Student: How does this 68-residue minibinder sit on its target, a bacterial nitroreductase?

Target: MAEGNYVKADLTLLGKDHIHAYQDTDGEVGYLWNGVPTLLLTTVGRRTGARRTTALIFARDGDDYLVVASTGGSPRDPDWYLNLSANPAVEIQVRAQHLQVVARTASDDEKPRLWKIVTDVWPNYDLYQSRTTRRIPVVVLSPA

Starting design: LKAELESILAKYESESTNPVKVDPDLNSLVILVKDAEEFYKKYLGGSLKLGTFVLKEITKDQVVFEDQ

Predicted complex (target, then binder):
Amino acid sequence: MAEGNYVKADLTLLGKDHIHAYQDTDGEVGYLWNGVPTLLLTTVGRRTGARRTTALIFARDGDDYLVVASTGGSPRDPDWYLNLSANPAVEIQVRAQHLQVVARTASDDEKPRLWKIVTDVWPNYDLYQSRTTRRIPVVVLSPA
Amino acid sequence: LKAELESILAKYESESTNPVKVDPDLNSLVILVKDAEEFYKKYLGGSLKLGTFVLKEITKDQVVFEDQ
């Protein structure tokens, strides 16, 4: 089982507090979350048209950014993934840098390689995948 | 959110021999417990939110919140 790689997260900085600290400090606070790098993703709400910002752990694959639609292994895709699937032209913030990117879901052929990259950053993704029959998507964010 | 969640977990742990685990991955907060519906009703009071996290799903053994 994946228990040996589990990282217990500190709950001190989560959600809105994390996002606001990140925005207010250009990532000086919040970029490293439990020792791993994070970015802010802004998508357009698929039903409302409103901008929605969430914080995500990320990994790099060359010039691309990788994020994982895991929801901790729950059976449904997160709203940010549904939003970017409907409108793949999205924005990320990495520390002080703001980038326009185009999102795509990793193909079945490339996913095993990309999964290795993201689990090297956050090993808990293996545990999350073990909790569900949903094939957890890896999202590739390419600078526009 | 931390203090509220820790208080809820402490109460559960004092009243139950079953384990509970909280597993955030930054944009989601998953509470893993033997009987998720009971936990949600009794210990979370049926609340639709924890801080900015909104209830998305209750399975047999998970209460799932997603960041708004």
């Amino acid at each position: 089982m994946a228990e040996g790689n589990y990282v217990k997260a500190d709950l001190t900085l989560l959600g809105k507090d994390h996002i606001h600290a990140y925005q207010d400090t250009d990532g000086e606070v919040g970029y490293l979350w439990n020792g791993v790098p994070t970015l802010l993703l802004t998508t357009v709400g698929r039903r409302t048209g409103a901008r929605r910002t969430t914080a995500l752990i990320f990994a790099r694959d060359g010039d691309d950014y990788l994020v994982v639609a895991s929801t901790g292994g729950s059976p449904r895709d997160p709203d940010w993934y549904l939003n970017l699937s409907a409108n793949p032209a999205v924005e990320i913030q990495v520390r002080a840098q703001h980038l326009q990117v185009v999102a795509r879901t990793a193909s079945d052929d490339e996913k095993p390689r990309l999964w290795k990259i993201v689990t090297d950053v956050w090993p808990n993704y293996d545990l999350y995948q073990s909790r569900t029959t949903r094939r957890i998507p890896v999202v590739v964010l390419s600078p526009a | 959110l931390k203090a509220e969640l820790e208080s809820i977990l402490a109460k559960y742990e004092s009243e139950s021999t079953n384990p509970v685990k909280v597993d955030p991955d930054l944009n989601s907060l998953v509470i893993l417990v033997k009987d998720a519906e009971e936990f949600y009703k009794k210990y979370l009071g049926g609340s639709l939110k924890l801080g900015t996290f909104v209830l998305k799903e209750i399975t047999k053994d998970q209460v799932v919140f997603e960041d708004q």

Tutor: Its strands and loops make most of the contacts. Binder residues 23 to 32 lie near target Ser70, Gly72, Tyr128 and Arg131, while later strands reach target Ser74 to Asp79. All structures and binding outcomes here are computed, not measured.

Student: Binder Asp23 forms a salt bridge with target Arg131, and binder Ser28 hydrogen-bonds to target Gly72's backbone. Is D23N with S28N an upgrade?

Tutor: No, it's a predicted downgrade, with no reliable pose. Losing the charge may matter, but either substitution could be responsible.

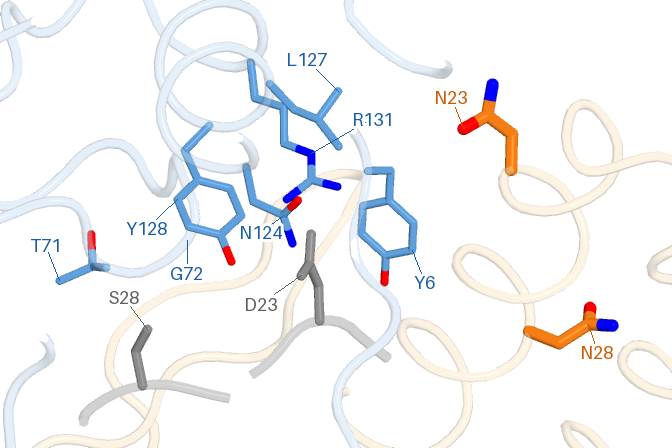
D23N and S28N laid onto the earlier pose near Gly72 and Arg131, with old side chains gray, new ones orange and target residues blue. Only one of the repeated predictions is pictured each time, with dashes for its possible hydrogen bonds; a bond that most other predictions lack is treated as absent in the text.

Student: Asp23 also touches target Tyr6 and Tyr128. Does D23F alone strengthen, weaken or preserve binding?

Tutor: Weakens it, by this estimate, and the pose is again uncertain. Both replacements remove the charge, suggesting that Arg131 favors an acidic partner.

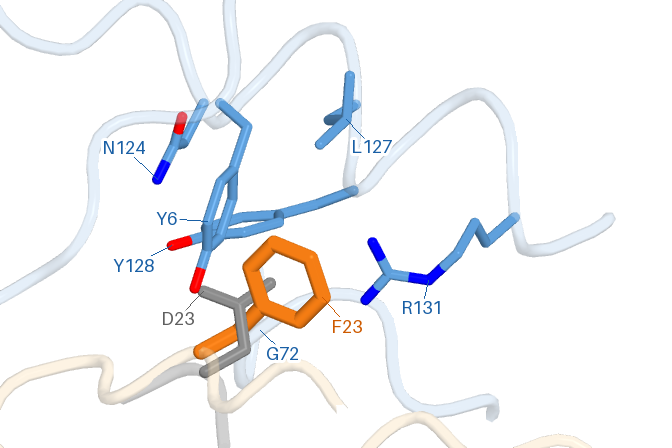
D23F near target Tyr6, Tyr128 and Arg131.

Student: Binder Leu32 rests against target Arg131. What does L32V do to the strength of the complex?

Tutor: Nothing notable is predicted, so leucine stays. Valine only grazes Arg131, implying that this packing contributes little.

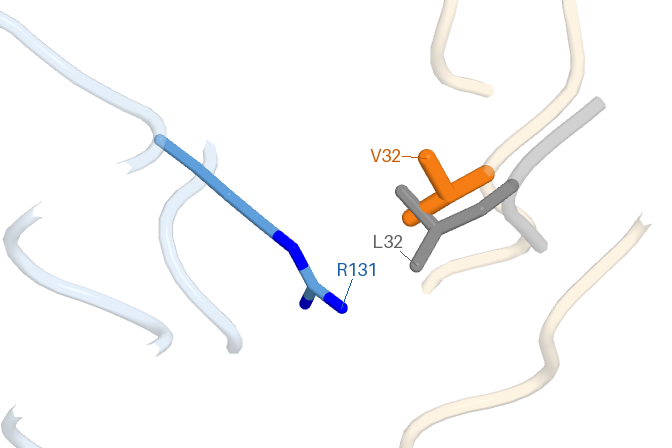
L32V beside target Arg131.

Student: Binder Pro24 touches target Ala9 and Leu11, and binder Glu57 pairs with target Arg76. P24V with E57Y: keep or toss?

Tutor: Keep; predicted binding improves, making this the best design so far. Val24 meets target Leu14. Tyr57 lies along target Ser74, Pro75 and Arg76, hydrogen-bonding to Ser74 and Arg76's backbone. These contacts may outweigh the lost salt bridge, though neither substitution is isolated.

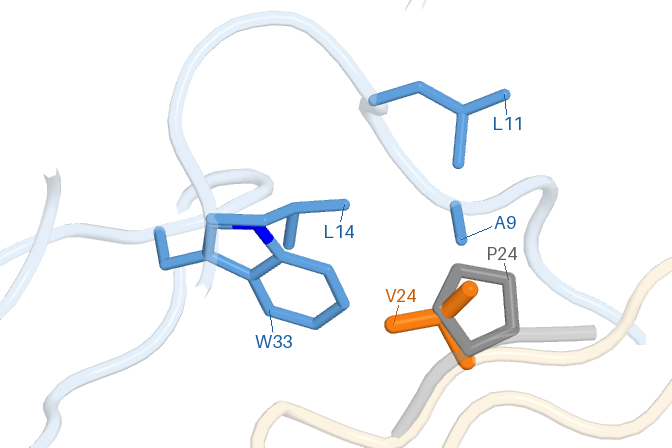
P24V among target Ala9, Leu11, Leu14 and Trp33.

Student: Binder Leu26 nestles among target residues including His18, Trp33 and Leu56, and binder Gln68's backbone bonds to target Lys16. Does L26Y with Q68Y weaken or strengthen the grip?

Tutor: It weakens the predicted grip greatly, leaving no dependable pose. Tyrosine might crowd Leu26's site, but Q68Y could also be to blame.

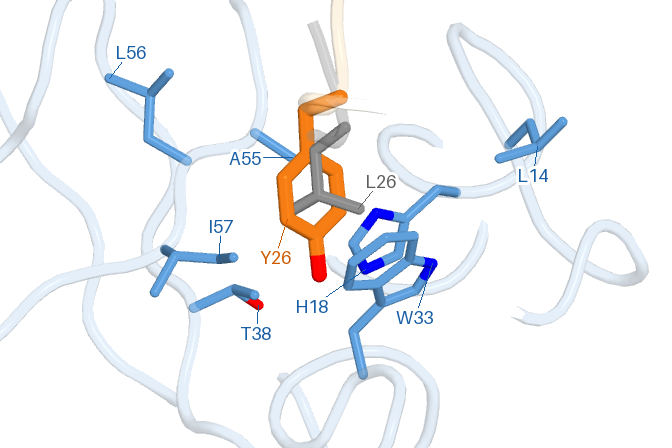
L26Y near target His18, Trp33 and Leu56.

Student: Binder Ser28 touches target Thr71, and Tyr57 covers target Ser74 to Arg76. Does S28E with Y57H make the binder stick better?

Tutor: No, predicted binding is far worse, and the binder cannot be placed with confidence. Histidine's shorter reach or glutamate's size and charge could explain it.

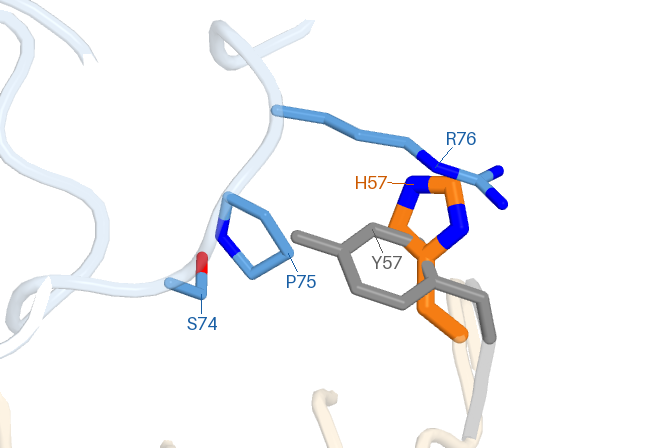
Y57H laid onto the earlier pose beside target Ser74, Pro75 and Arg76.

Student: Binder Asp25 hydrogen-bonds to target Ser70 and Gly72's backbone. Is D25E an upgrade?

Tutor: No, it's a large predicted downgrade, without a trustworthy pose. The charge is unchanged, so the extra carbon probably pushes the carboxylate out of position.

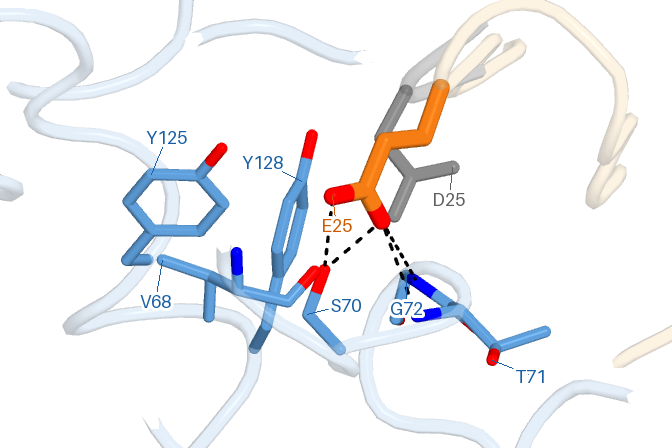
D25E near target Ser70, Thr71 and Gly72.

Student: Binder Leu26 still sits against target Trp33, Ala55 and Leu56. Does L26G strengthen, weaken or preserve binding?

Tutor: Strengthens it, by this estimate, so it carries forward. Glycine scarcely reaches the target, but Asp23 gains a hydrogen bond to target Tyr128, and Asp25 settles against target Ser70 and Thr71. A smaller, more flexible residue may let its neighbors seat better.

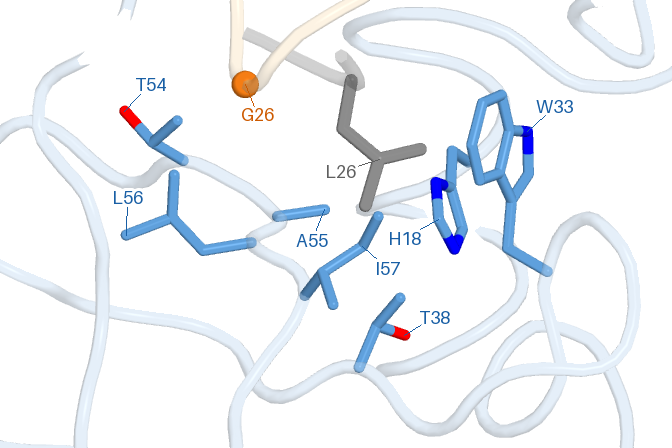
L26G near target Trp33, Ala55 and Leu56.

Student: Binder Glu66 lies near target Asp79, another negative charge. What does E66K do to the complex?

Tutor: Weakens it sharply, in the prediction. Lys66 does pair with Asp79, but Asp23 loses its salt bridge to target Arg131 and Asp25 loses packing on target Gly72. The local gain seems to cost more valuable contacts elsewhere.

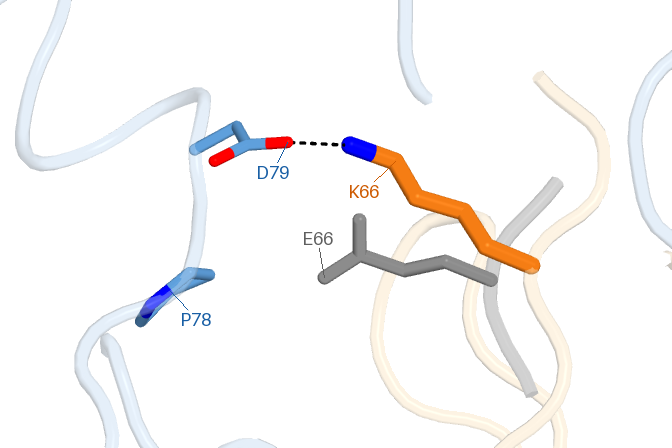
E66K beside target Pro78 and Asp79.

Student: Binder Lys56 now only brushes target Asp79. K56M: keep or toss?

Tutor: Keep; computed binding improves. Met56 has no lasting contact with the target, while binder Asn27 gains a hydrogen bond to target Thr54. The contacts don't clearly explain the gain.

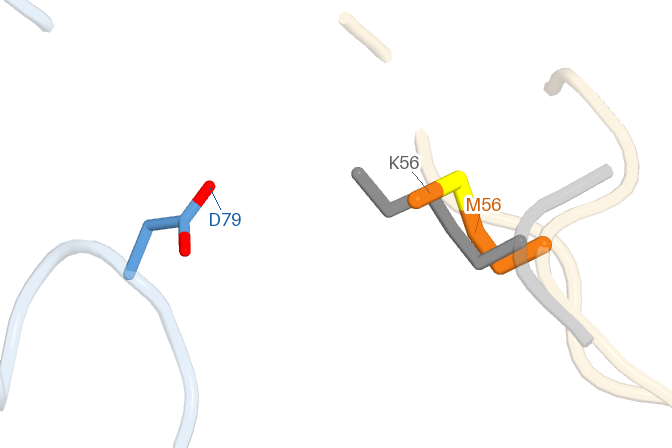
K56M near target Asp79.

Student: Binder Leu32 still leans on target Arg131. Does L32T weaken or strengthen the grip?

Tutor: It strengthens the predicted grip and joins the best design so far. Thr32 both touches Arg131 and hydrogen-bonds to it. Similarly sized valine made little difference earlier, so the hydroxyl is the likely reason.

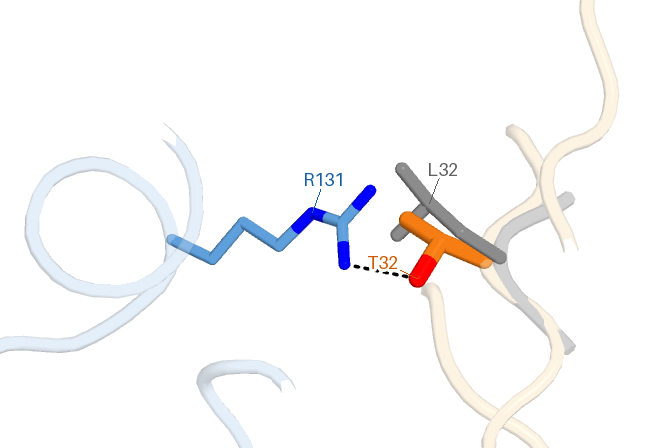
L32T beside target Arg131.

Student: Binder Ser14, in the first helix, has no regular contact with the target. Does S14A make the binder stick better?

Tutor: No, predicted binding stays roughly where it was, and serine remains. Alanine makes no steady contact either, as expected away from the interface.

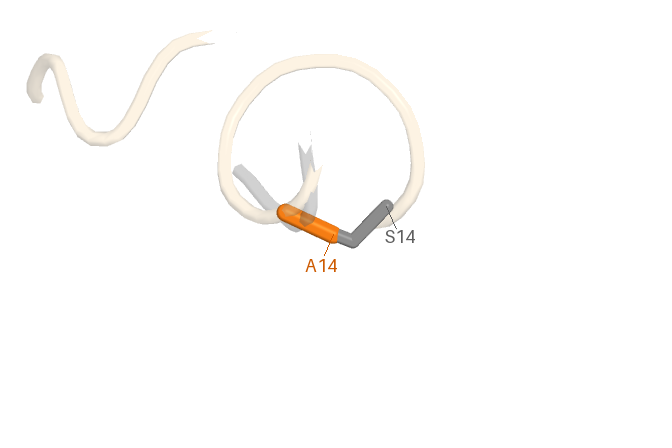
S14A, with no target residue close enough to draw.

Student: Asp25 now hydrogen-bonds to target Ser70 and the backbones of Thr71 and Gly72. Is D25Q an upgrade?

Tutor: No, it's a predicted downgrade. Glutamine keeps the Ser70 bond and reaches target Val68's backbone, but loses both original backbone bonds. Like glutamate, it is probably too long.

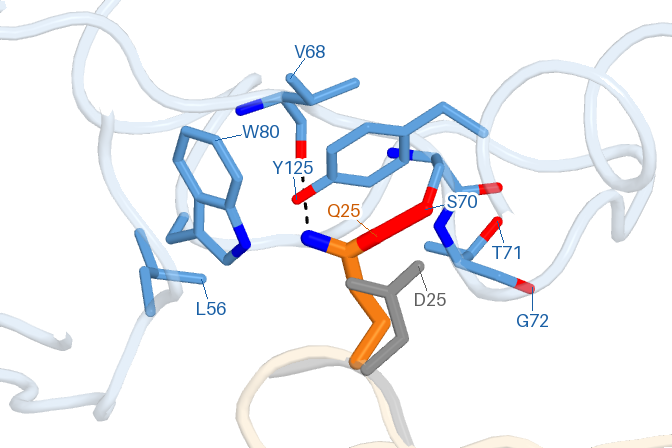
D25Q near target Val68, Ser70, Thr71 and Gly72.

Student: Binder Gln62 also bonds to target Gly72's backbone, as Asp25 does. Does D25Y with Q62M strengthen, weaken or preserve binding?

Tutor: Weakens it greatly, by this estimate. Tyr25 packs widely and bonds to target Val68 and Trp80, while Met62 touches target Gly73, Ser74 and Arg131. Both lose their Gly72 bonds, which the added packing apparently cannot replace, though the blame can't be divided.

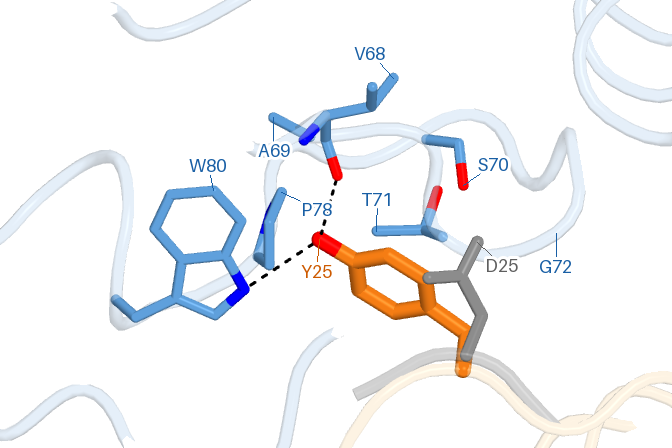
D25Y among target Val68, Ser70, Gly72 and Trp80.

Student: Gln62 rests on target Ser74 too. What does Q62P alone do to the complex?

Tutor: Weakens it severely in the prediction, with no convincing pose. Proline cannot donate the hydrogen bond to Gly72 and may distort the binder's strand.

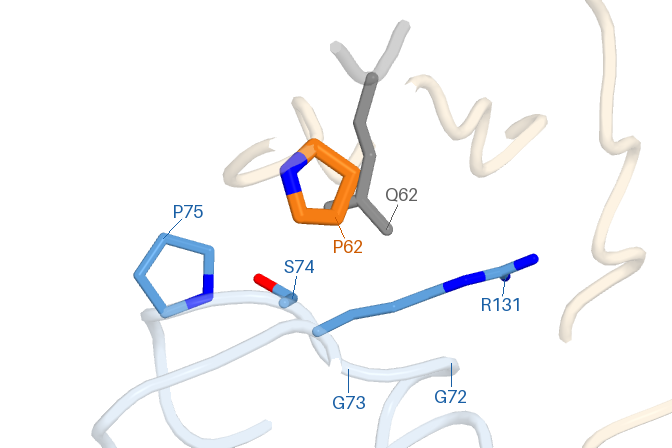
Q62P near target Gly72, Gly73 and Ser74.

Student: Binder Val22 hydrogen-bonds through its backbone to target Tyr6. V22R: keep or toss?

Tutor: Toss; predicted binding is much worse. Arginine keeps that bond and adds one to target Ala9's backbone, but sits near positively charged target Lys8. Repulsion may shift the binder, since Thr32 also loses its bond to target Arg131.

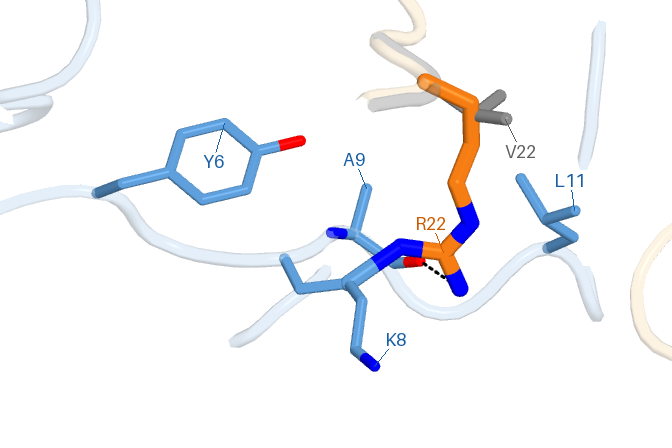
V22R near target Tyr6, Lys8, Ala9 and Leu11.

Student: Binder Lys2 lies against target Leu11 and Thr12. Does K2Y weaken or strengthen the grip?

Tutor: It weakens the predicted grip greatly, and no clear pose emerges. A rigid ring may fit worse than flexible lysine, but no contacts confirm that.

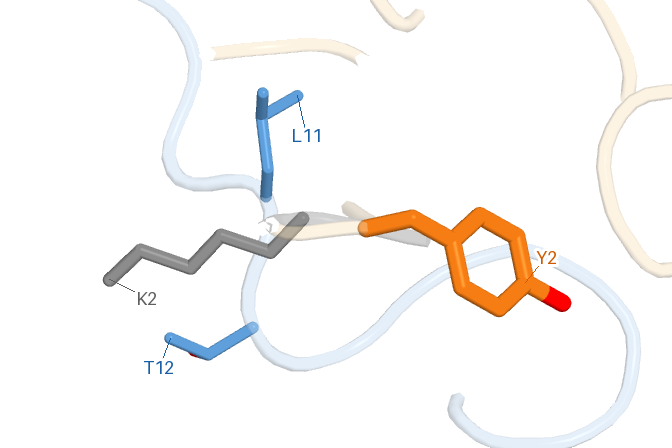
K2Y laid onto the earlier pose beside target Leu11 and Thr12.

Student: Binder Ser28 skims target Thr71, and Gln62 holds target Gly72's backbone. Does S28T with Q62Y make the binder stick better?

Tutor: No, predicted binding is far worse. Thr28 packs against Thr71, while Tyr62 leaves Gly72 for target Pro75 and Arg131, and Thr32 loses its Arg131 bond. Every mutant replacing Gln62 fares badly, suggesting its Gly72 bond matters, though S28T may contribute here.

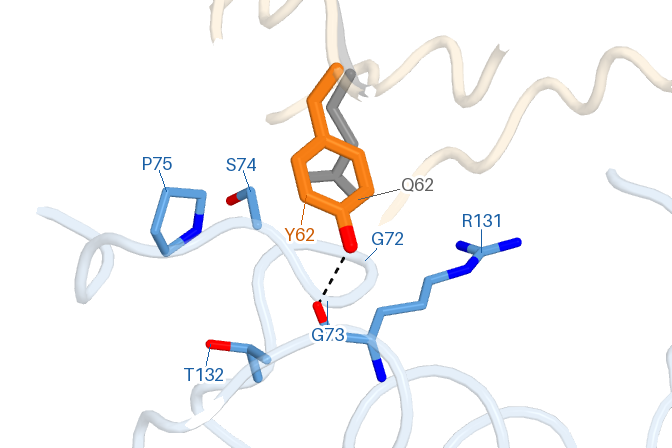
Q62Y near target Gly72, Pro75 and Arg131.

Student: Which design is best overall?

Tutor: The one combining P24V, L26G, L32T, K56M and E57Y. It is predicted to bind far better than the start, with a confidently modelled interface.

Final design: LKAELESILAKYESESTNPVKVDVDGNSLVITVKDAEEFYKKYLGGSLKLGTFVLMYITKDQVVFEDQ

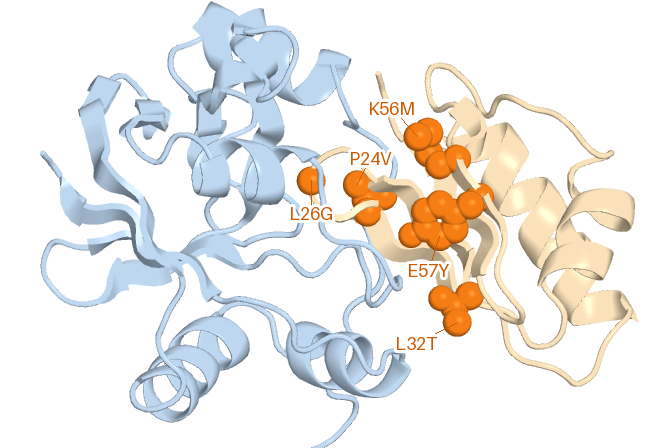
The final complex, with the target pale blue, the binder pale orange and the changed side chains as orange spheres.

Student: What does this target want from a binder?

Tutor: The predictions favor well-placed polar groups. Target Ser70 to Gly72 suits a short aspartate at binder position 25 and a hydrogen-bond donor, glutamine, at 62. Target Arg131 suits an acid at 23 and a small hydroxyl side chain at 32. Valine at 24 on target Leu14 and tyrosine at 57 along target Ser74 to Arg76 are favored as a pair. Glycine beats leucine at 26, and methionine beats lysine at 56.

They argue against longer side chains at 25, proline at 62, tyrosine at 2, and positive charges at 22 or 66. Extra packing or a new salt bridge is a poor trade when it disturbs the contacts around target Gly72 and Arg131.